# Editing an antibody against NAD kinase

The starting design is an antibody Fv with no settled position on its target, the NAD kinase (nadK) of Syntrophomonas wolfei. All structures and outcomes here are computed predictions, untested by experiment.

Target: MKIILVNNRFKENTEKKAQEIAGQLSALNVEVIIDNGLDEPYAGTVDFIMVLGGDGTMLRAARRYGQRAIPVLGVNMGTVGFLSNIEINELAEYLPLILREEYSLEARMMLEVAVFQQQSLLTRVFCLNELLLRSNSPRMLSFALEISGQKLEPYRGDGLIVSTTTGSTAYSLSAGGPIADPQLDAFIVTPVASHIINKRPLVVSPEREISLHLLEEREAIIGIDGQIKMDFGAENRVLIKRAPHPLLMVNLKAKPFFTSIDRSLQRQ

Starting design: VH: QVQLQQWGAGLLKPSETLSLTCAVYGGSFSGYYWSWIRQPPGKGLEWIGEIYHSGYTNYNPSLKSRVTISVETSKNQFSLKLSSVTAADTAVYYCAREGFLEWSPYGMDVWGRGTLVTVSS VL: DIEMTQSPDSLAVSLGERATINCRSSQSVLYKSNNKNYLAWYQQNPGQPPKLLIYWASTRESGVPDRFSGSGSGTDFTLTISSLQAEDVAVYYCQQYYSTPYTFGQGTKVEIK

Folding the sequences together gives this model.
């Protein structure tokens, strides 16, 4: 059995703990690859991914490995979030179940985000929470939104968020979007500081294609999961689709989404 | 290793429709753009267009009014149709994979062997 | 459209000598966000499809001999064959994939002097 162990080296106790867990797994004849974010993603075949940390570390793991259809377990290291399933002090208790593959999987929709220069692909990334289009200057943006080729009235404001349901509790929520059940597949399209009175958040079928481009020359940025930033100009277009594979989240311990919402949001 | 096999009729009369198919072996069809490129005898290369595995297409504006590229995902195949052909469309036609690495395209890394299509006068 | 201009159109080089091919784009092919030039070099032997040699202006494709190298950024690019071999007699094309339509240079025929 081969496992990727994902941590964030900049969290003071996660690297030491990752080495301890790797040692425990190696003693059980489990091959462990440590991904601390510094190197390229591991390219070889693996059976399981264990994420040590909070939601941010899970977002990076999802972007790196989410399209490989590999089970991903979130292990909380102290900060309660939406994406961990067990606590670090429970890992020894659940480890036999992990090794026997005795767990359920919850599918979480991901976005496929493609940025173009006059229809030439410049980059394609996957994300779990959201794409943000925002102004990179004091001036507001004027931009077009198309949904499956249907052009909406132009937007004017600070930007736009296209979120998964998992991302509905992230930046989308702060911008006025709804909390969505993460078991649903949908896009949530939330304007950021719109100067257009009638622009409301939209909930859109996951089968749609969403396209964005600027209508004026402005300095703008595409943000991915709040962790990747890309320049975006008038010559660019972004296309957003449901990713080919969902993130397969491991469920070892029941974690009711609705009863935990207030607690999880307040700890941010 | 990824290999491309292409086929279709090699001799056409003016006004007919060129139809070529490319099949993908030994690798993933999903996650890539697939291109058609042509080369008139003794001349350079011209990109015709591309298709993503989902069916999304981009065409060379010079050919857009006559070109259709389509995909049959269940068979790992994509095809080219070029309508209203003339002698100027005589060329070797190639299918190719657009390479993708480190979140970025890197040019056409796998090519079919080519199909000579001749449009008679 | 981004026009790609190669020079020279043909080149005769003695075995073991250096061959240099230039390519100029009418617009920059550098994607600033990732600092990659979306430029490739291809080799085409008679009767064969093109073969990818270099991508991102300077990165060799797997299996390409070390004598092939690419350089340049933005609009000006060079393919260098440091020591020409008999099997390097071919036509060479640069290509941009920064903006559609993707475009190729007109080709440079390399021959042995």
């Amino acid at each position: 059995m081969k496992i990727i162990l994902v941590n964030n080296r900049f969290k003071e106790n996660t690297e030491k703990k990752a080495q301890e867990i790797a040692g425990q797994l190696s003693a059980l004849n489990v091959e462990v690859i440590i991904d601390n974010g510094l190197d390229e993603p591991y390219a070889g075949t693996v059976d399981f991914i264990m994420v040590l940390g909070g939601d941010g570390t899970m977002l990076r793991a999802a972007r790196r490995y989410g399209q490989r259809a590999i089970p991903v377990l979130g292990v909380n290291m102290g900060t309660v979030g939406f994406l961990s399933n067990i606590e670090i002090n429970e890992l020894a208790e659940y480890l036999p179940l992990i090794l026997r593959e005795e767990y359920s999987l919850e599918a979480r929709m991901m976005l496929e985000v493609a940025v173009f220069q006059q229809q030439s692909l410049l980059t394609r990334v996957f994300c779990l929470n959201e794409l943000l289009l925002r102004s990179n200057s004091p001036r507001m943006l004027s931009f077009a939104l198309e949904i499956s080729g249907q052009k909406l009235e132009p937007y004017r404001g600070d930007g736009l968020i296209v979120s998964t349901t998992t991302g509905s509790t992230a930046y989308s929520l702060s911008a006025g979007g709804p909390i969505a059940d993460p078991q649903l597949d949908a896009f949530i399209v939330t304007p950021v500081a719109s100067h257009i009175i009638n622009k409301r958040p939209l909930v859109v079928s996951p089968e749609r294609e969403i396209s964005l481009h600027l209508l004026e020359e402005r300095e703008a940025i595409i943000g991915i999961d709040g962790q990747i930033k890309m320049d975006f100009g008038a010559e660019n277009r972004v296309l957003i689709k449901r990713a080919p594979h969902p993130l397969l989240m491991v469920n070892l311990k029941a974690k009711p989404f609705f009863t935990s919402i207030d607690r999880s949001l307040q700890r941010q | 290793q990824v290999q491309l096999q292409q086929w279709g009729a090699g001799l056409l009369k003016p006004s007919e429709t060129l139809s070529l198919t490319c099949a993908v072996y030994g690798g993933s069809f999903s996650g890539y753009y697939w291109s058609w490129i042509r080369q008139p005898p003794g001349k350079g290369l011209e990109w015709i267009g591309e298709i993503y595995h989902s069916g999304y297409t981009n065409y060379n504006p010079s050919l857009k009014s006559r070109v259709t590229i389509s995909v049959e995902t269940s068979k790992n195949q994509f095809s080219l149709k070029l309508s209203s052909v003339t002698a100027a469309d005589t060329a070797v036609y190639y299918c190719a994979r657009e390479g993708f690495l480190e979140w970025s395209p890197y040019g056409m890394d796998v090519w079919g062997r080519g199909t000579l299509v001749t449009v008679s006068s | 459209d981004i026009e790609m201009t190669q020079s020279p159109d043909s080149l005769a080089v003695s075995l073991g000598e250096r061959a240099t091919i230039n390519c100029r784009s009418s617009q920059s092919v550098l994607y600033k966000s990732n600092n990659k030039n979306y430029l490739a070099w291809y080799q085409q032997n008679p009767g064969q499809p093109p073969k990818l040699l270099i991508y991102w202006a300077s990165t060799r494709e797997s299996g390409v001999p070390d004598r092939f190298s690419g350089s340049g950024s933005g609009t000006d690019f060079t393919l260098t064959i440091s020591s020409l071999q008999a099997e390097d007699v071919a036509v060479y094309y640069c290509q941009q994939y920064y903006s559609t339509p993707y475009t190729f240079g007109q080709g440079t025929k390399v021959e042995i002097k």

Antibody residues are marked VH or VL and numbered sequentially along each chain.

## The CDR3 loops and CDR-L1

The first variant combines VH Phe100Gln with VL Tyr102Gln, and computed binding stays just as poor. With an aromatic ring in each CDR3 traded for a polar amide, the antibody still cannot be placed reliably. Neither edit is kept.

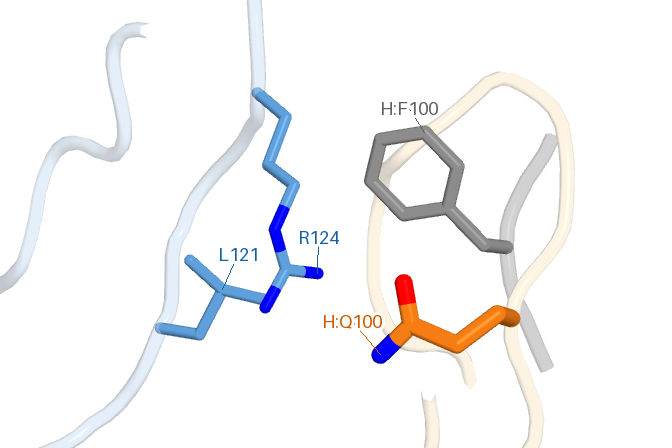
VH Phe100Gln with target Leu121 and Arg124, showing the old side chain in gray, the new one in orange and the target's residues in blue. Throughout, dashed lines are the polar contacts of just the one model drawn; the text follows the consensus of the predictions, so the two can differ.

VH Pro105Ser leaves predicted binding equally weak. Removing proline should loosen the CDR-H3 backbone, but no clear interface emerges, so the starting design stands.

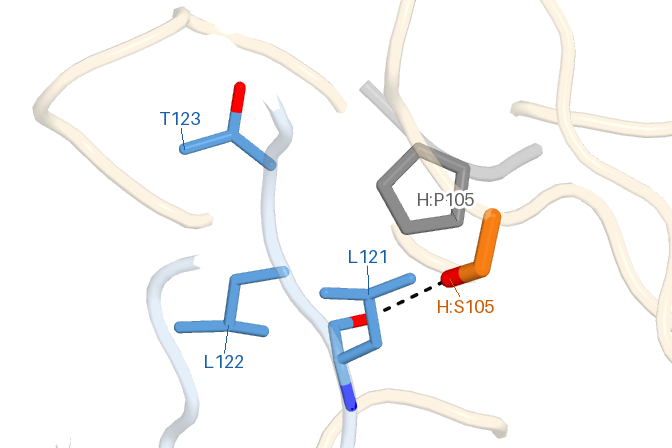
VH Pro105Ser with target Leu121, Leu122 and Thr123.

With VL Lys32Ser and VL Tyr102Arg, computed binding goes up sharply. The antibody now has a definite site: VL Ser32 in CDR-L1 hydrogen-bonds to target Asp231, and VL Arg102 in CDR-L3 to target Ser120. Both partners lie in strands. Arginine's long reach and hydrogen-bond donors may suit this spot, though neither edit can be credited alone. Both are carried forward.

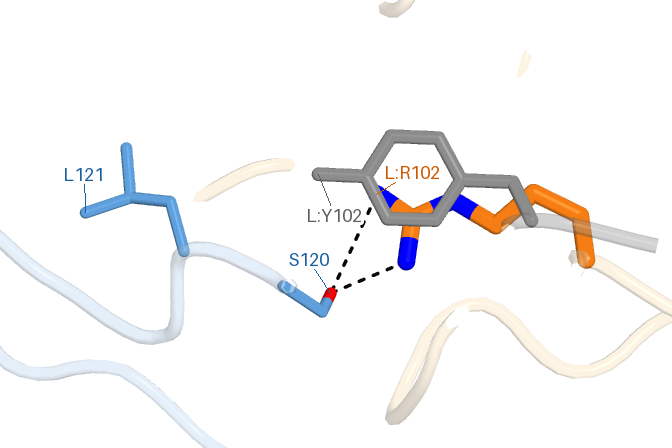
VL Tyr102Arg with target Ser120 and Leu121.

## CDR-H2 and target Gln119

Together, VH Glu50Tyr, Tyr56Ser and Asn58Tyr probably impair predicted binding. VH Asn58's hydrogen bond to the backbone of target Gln119 gives way to tyrosine packing, while VH Tyr50 bonds to that backbone and VH Ser56 makes no lasting contact. New packing appears elsewhere, along target Leu122 to Arg124, but VH Ser104 loses its bond to target Thr123. The trade seems unfavorable, and the edits are dropped.

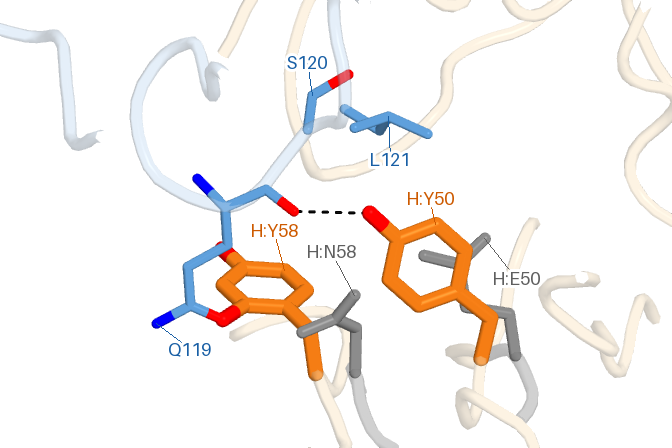
VH Asn58Tyr and Glu50Tyr with target Gln119, Ser120 and Leu121.

Pairing VH Ser54Tyr with VH Tyr56Ser makes little difference to computed binding. VH position 54 has no stable partner with either side chain, and VH Tyr56 only grazes target Gln119, so there is presumably little to lose. The best design so far is unchanged.

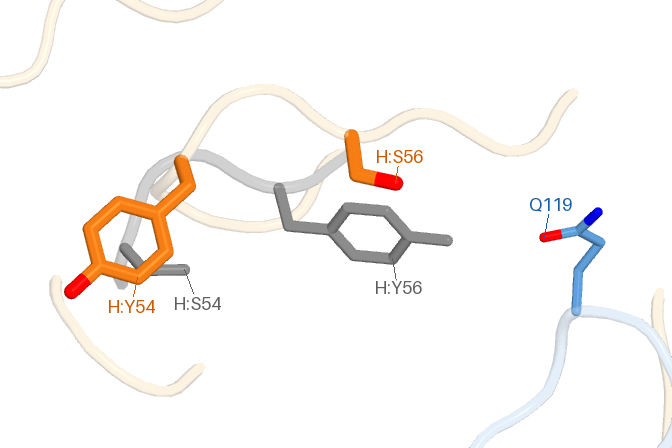
VH Tyr56Ser and Ser54Tyr with target Gln119.

On its own, VH Glu50Tyr is predicted to impair binding severely. The antibody loses its defined placement, although VH Glu50 has no persistent target contact. A bulky ring might disturb neighboring loops, but the contacts do not explain why it does less harm alongside the edits at VH 56 and 58. Glutamate stays.

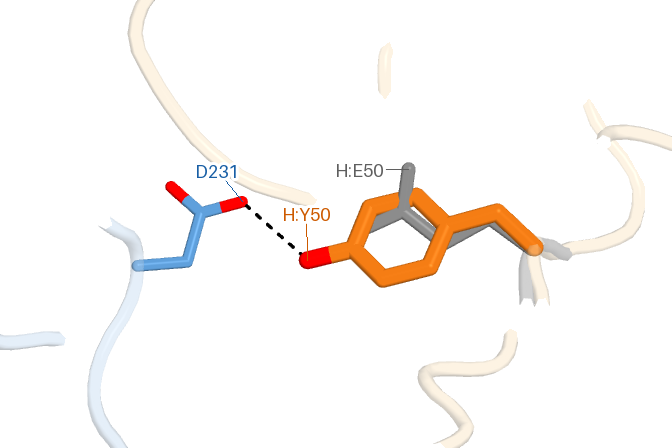
VH Glu50Tyr with target Asp231, the previous antibody overlaid on the new pose.

## CDR-H3 and its neighbors along the target strand

VH Ser104Thr is predicted to improve binding. Serine here hydrogen-bonds to target Thr123 and the backbone of target Leu122, whereas threonine keeps only the Thr123 bond. The contacts alone do not account for the gain; threonine's branched side chain may steady the loop. The edit joins the best design so far.

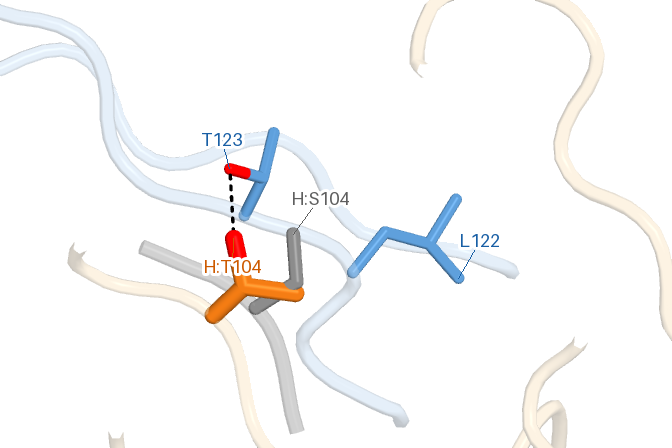
VH Ser104Thr with target Leu122 and Thr123.

The next variant carries VH Tyr56Ser, Thr104Ser and Pro105Val, and computed binding falls steeply. Beforehand, VH Pro105 rests against target Leu121 and VH Thr104 bonds to target Thr123; afterward, no dependable arrangement remains. Losing both proline's rigidity and threonine's branching may leave CDR-H3 too flexible, though no single edit is isolated. None is kept.

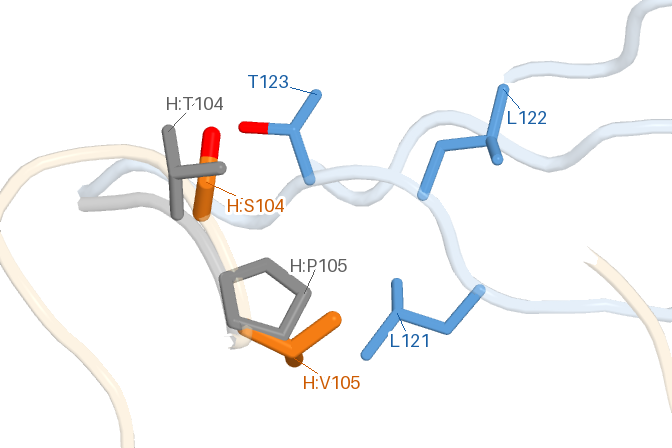
VH Pro105Val and Thr104Ser with target Leu121, Leu122 and Thr123, the previous antibody overlaid on the new pose.

With VH Tyr56Ser, Trp103Phe and Thr104Ser, computed binding goes down. VH Phe103 preserves tryptophan's main-chain hydrogen bond and packing with target Arg124, and its backbone adds a bond to Thr123, but it lies against target Val125 instead of Phe126. VH Ser104 only brushes the strand, and VH Ser56 loses touch with target Gln119. The smaller ring or the missing threonine bond could be responsible. The variant is set aside.

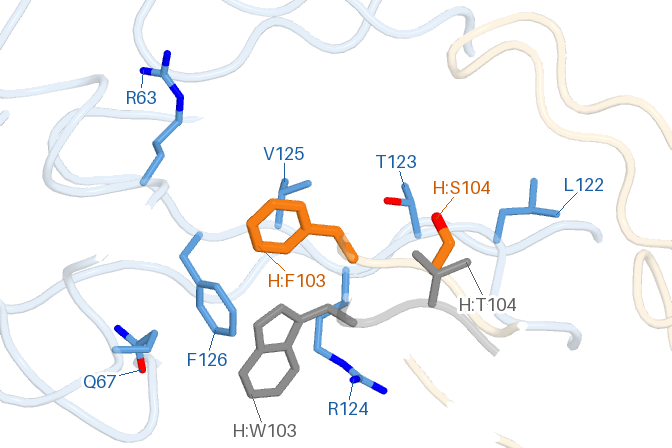
VH Trp103Phe and Thr104Ser with target residues including Thr123, Arg124, Val125 and Phe126.

Combining VH Tyr56Ser, Glu102Lys and Thr104Ser is predicted to impair binding greatly. VH Glu102 sits near the like-charged target Glu40, so lysine looks attractive, yet it lies against Glu40 without forming a salt bridge. VL Tyr31 gains packing against target Thr123, but VH position 104 loses its bond there, VH Trp103 leaves target Phe126, and VL Tyr98 loses its hydrogen bond to target Gln117. These losses may outweigh any relief of repulsion, and the edits are discarded.

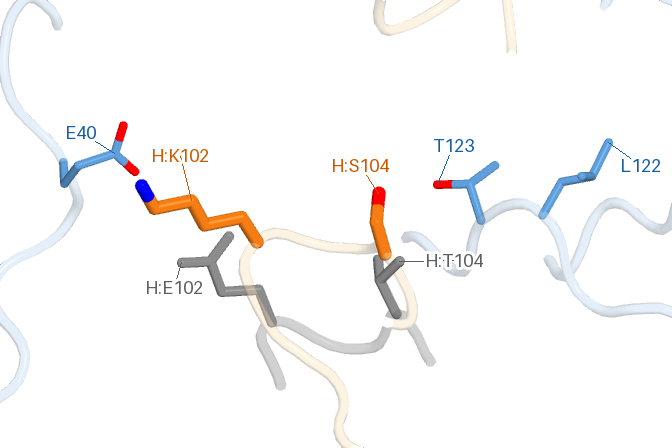
VH Thr104Ser and Glu102Lys with target Glu40, Leu122 and Thr123.

When VH Tyr56Asp, Glu102His and Thr104Ser come together with VL Asn34Phe, computed binding goes up. VH His102 replaces the charge clash with a hydrogen bond and packing against target Glu40. Where VL Asn34 only skims the strand, phenylalanine lies against target Thr123 and Met230, whose nonpolar groups suit a ring. VH Asp56 has no regular partner, and VH Ser104 gives up the Thr123 bond.

Nearby aromatics also adjust. VH Tyr52 settles against target Arg124, VH Trp103 trades target Phe126 for Val125, and VL Tyr31 meets target Thr123, while VL Tyr98 loses its bond to target Gln117. The histidine and phenylalanine are plausible sources of the gain, but neither is tested alone. All four edits are carried forward.

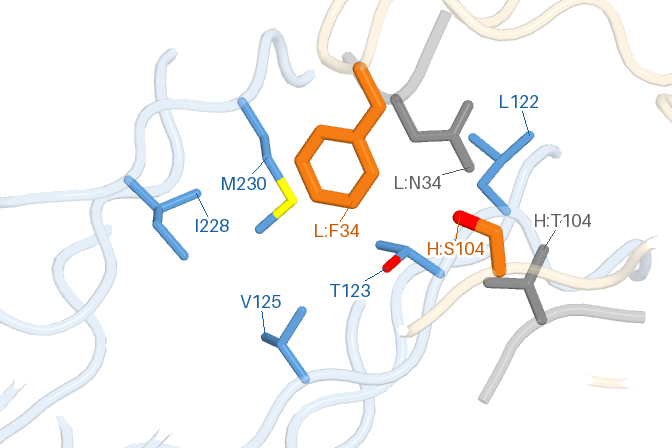
VL Asn34Phe and VH Thr104Ser with target Leu122, Thr123, Val125, Ile228 and Met230.

## The light-chain loops and surrounding contacts

VH Ser54Glu with VL Ser99Thr leaves computed binding about level. VH position 54, previously unengaged, forms a salt bridge with target Lys241, while VL Thr99 only grazes target Gln117 and Ser120, much as serine grazes Ser120. A salt bridge exposed to water often adds little, which may apply here. Neither edit is adopted.

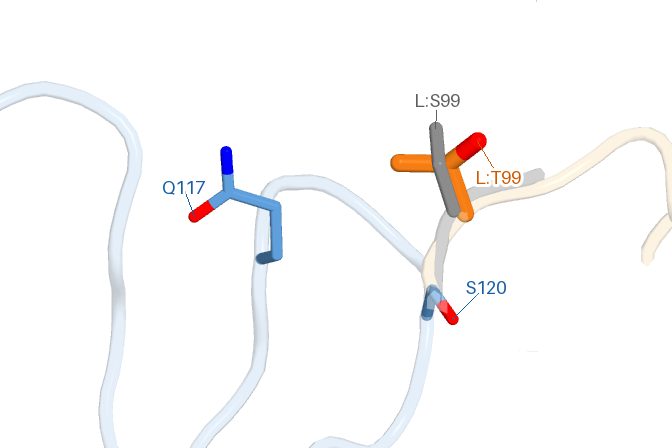
VL Ser99Thr with target Gln117 and Ser120.

VH Phe100Leu and VL Phe34Tyr together are predicted to impair binding. VH Leu100 keeps phenylalanine's contact with target Arg124 but loses Leu121, and VL Tyr98 no longer rests on target Gln117. VL Tyr34 retains its packing and adds a hydrogen bond to target Thr123, while VH Tyr52 gains one to target Glu112. The new bonds apparently fail to repay the lost packing, though either edit could be the cause. Both phenylalanines stay.

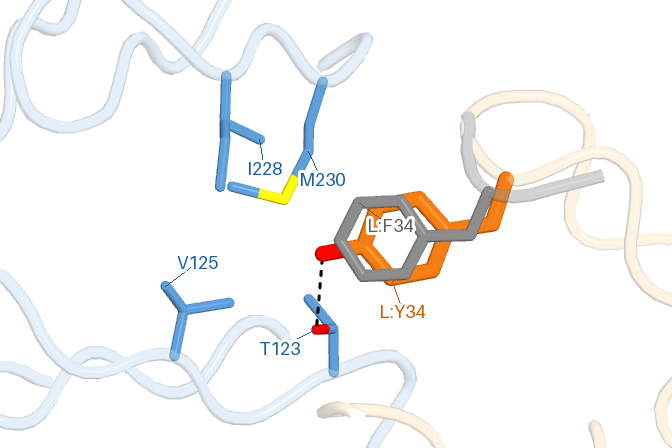
VL Phe34Tyr with target Thr123, Val125, Ile228 and Met230.

After VL Ser32Arg, predicted binding is essentially unchanged. By now VL Ser32 makes only glancing contact with target Asp231, and arginine finds no lasting partner despite its complementary charge. VL Tyr98 regains its bond to target Gln117 while VH Trp103 loses packing against target Arg124, changes that may cancel. Serine is retained.

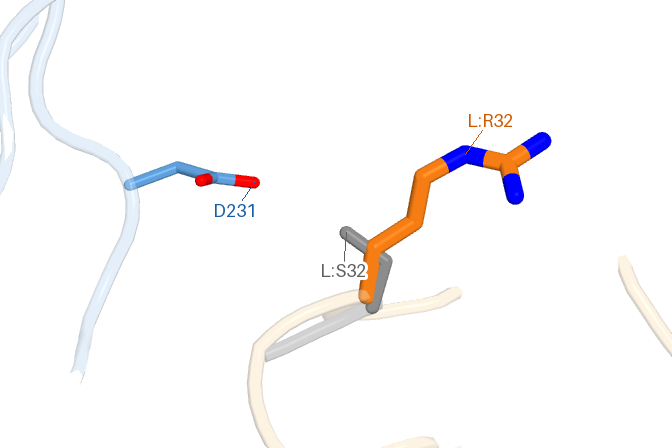
VL Ser32Arg with target Asp231.

## The whole interface

The best design overall carries VH Tyr56Asp and Glu102His with VL Lys32Ser, Asn34Phe and Tyr102Arg. Its interface is confidently modelled, and its predicted binding is far better than that of the starting design.

Final design: VH: QVQLQQWGAGLLKPSETLSLTCAVYGGSFSGYYWSWIRQPPGKGLEWIGEIYHSGDTNYNPSLKSRVTISVETSKNQFSLKLSSVTAADTAVYYCAREGFLHWSPYGMDVWGRGTLVTVSS VL: DIEMTQSPDSLAVSLGERATINCRSSQSVLYSSFNKNYLAWYQQNPGQPPKLLIYWASTRESGVPDRFSGSGSGTDFTLTISSLQAEDVAVYYCQQYYSTPRTFGQGTKVEIK

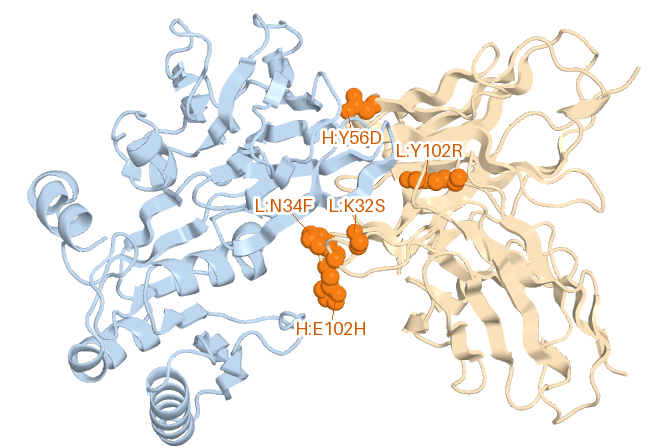
The final complex, with the target in pale blue, the antibody in pale orange and side chains that differ from the start as orange spheres.

The predictions favor aromatic cover along the target strand from Ser120 to Val125. VH Tyr33 and Phe100 cover target Leu121, and VL Tyr31, Tyr38 and Tyr98 surround target Leu122. VH Tyr52, Phe100 and Trp103 meet target Arg124, with the tryptophan also pairing backbone to backbone. A nonpolar ring at VL 34 spans target Thr123 and Met230.

Around this core, the favored design uses hydrogen-bonding side chains: VL Arg102 for target Ser120, VH Asn58 for the backbone of target Gln119, and VH His102 for target Glu40. The edits at VH 54 and VL 99 make little difference, as does exchanging serine for arginine at VL 32.

The predictions argue against tyrosine at VH 50. Less certainly, because the edits come in groups, they also disfavor smaller side chains at VH 100 and 103, lysine at VH 102 and valine in place of VH Pro105. On this surface, they favor preserving the packing along the strand over adding polar contacts at its expense.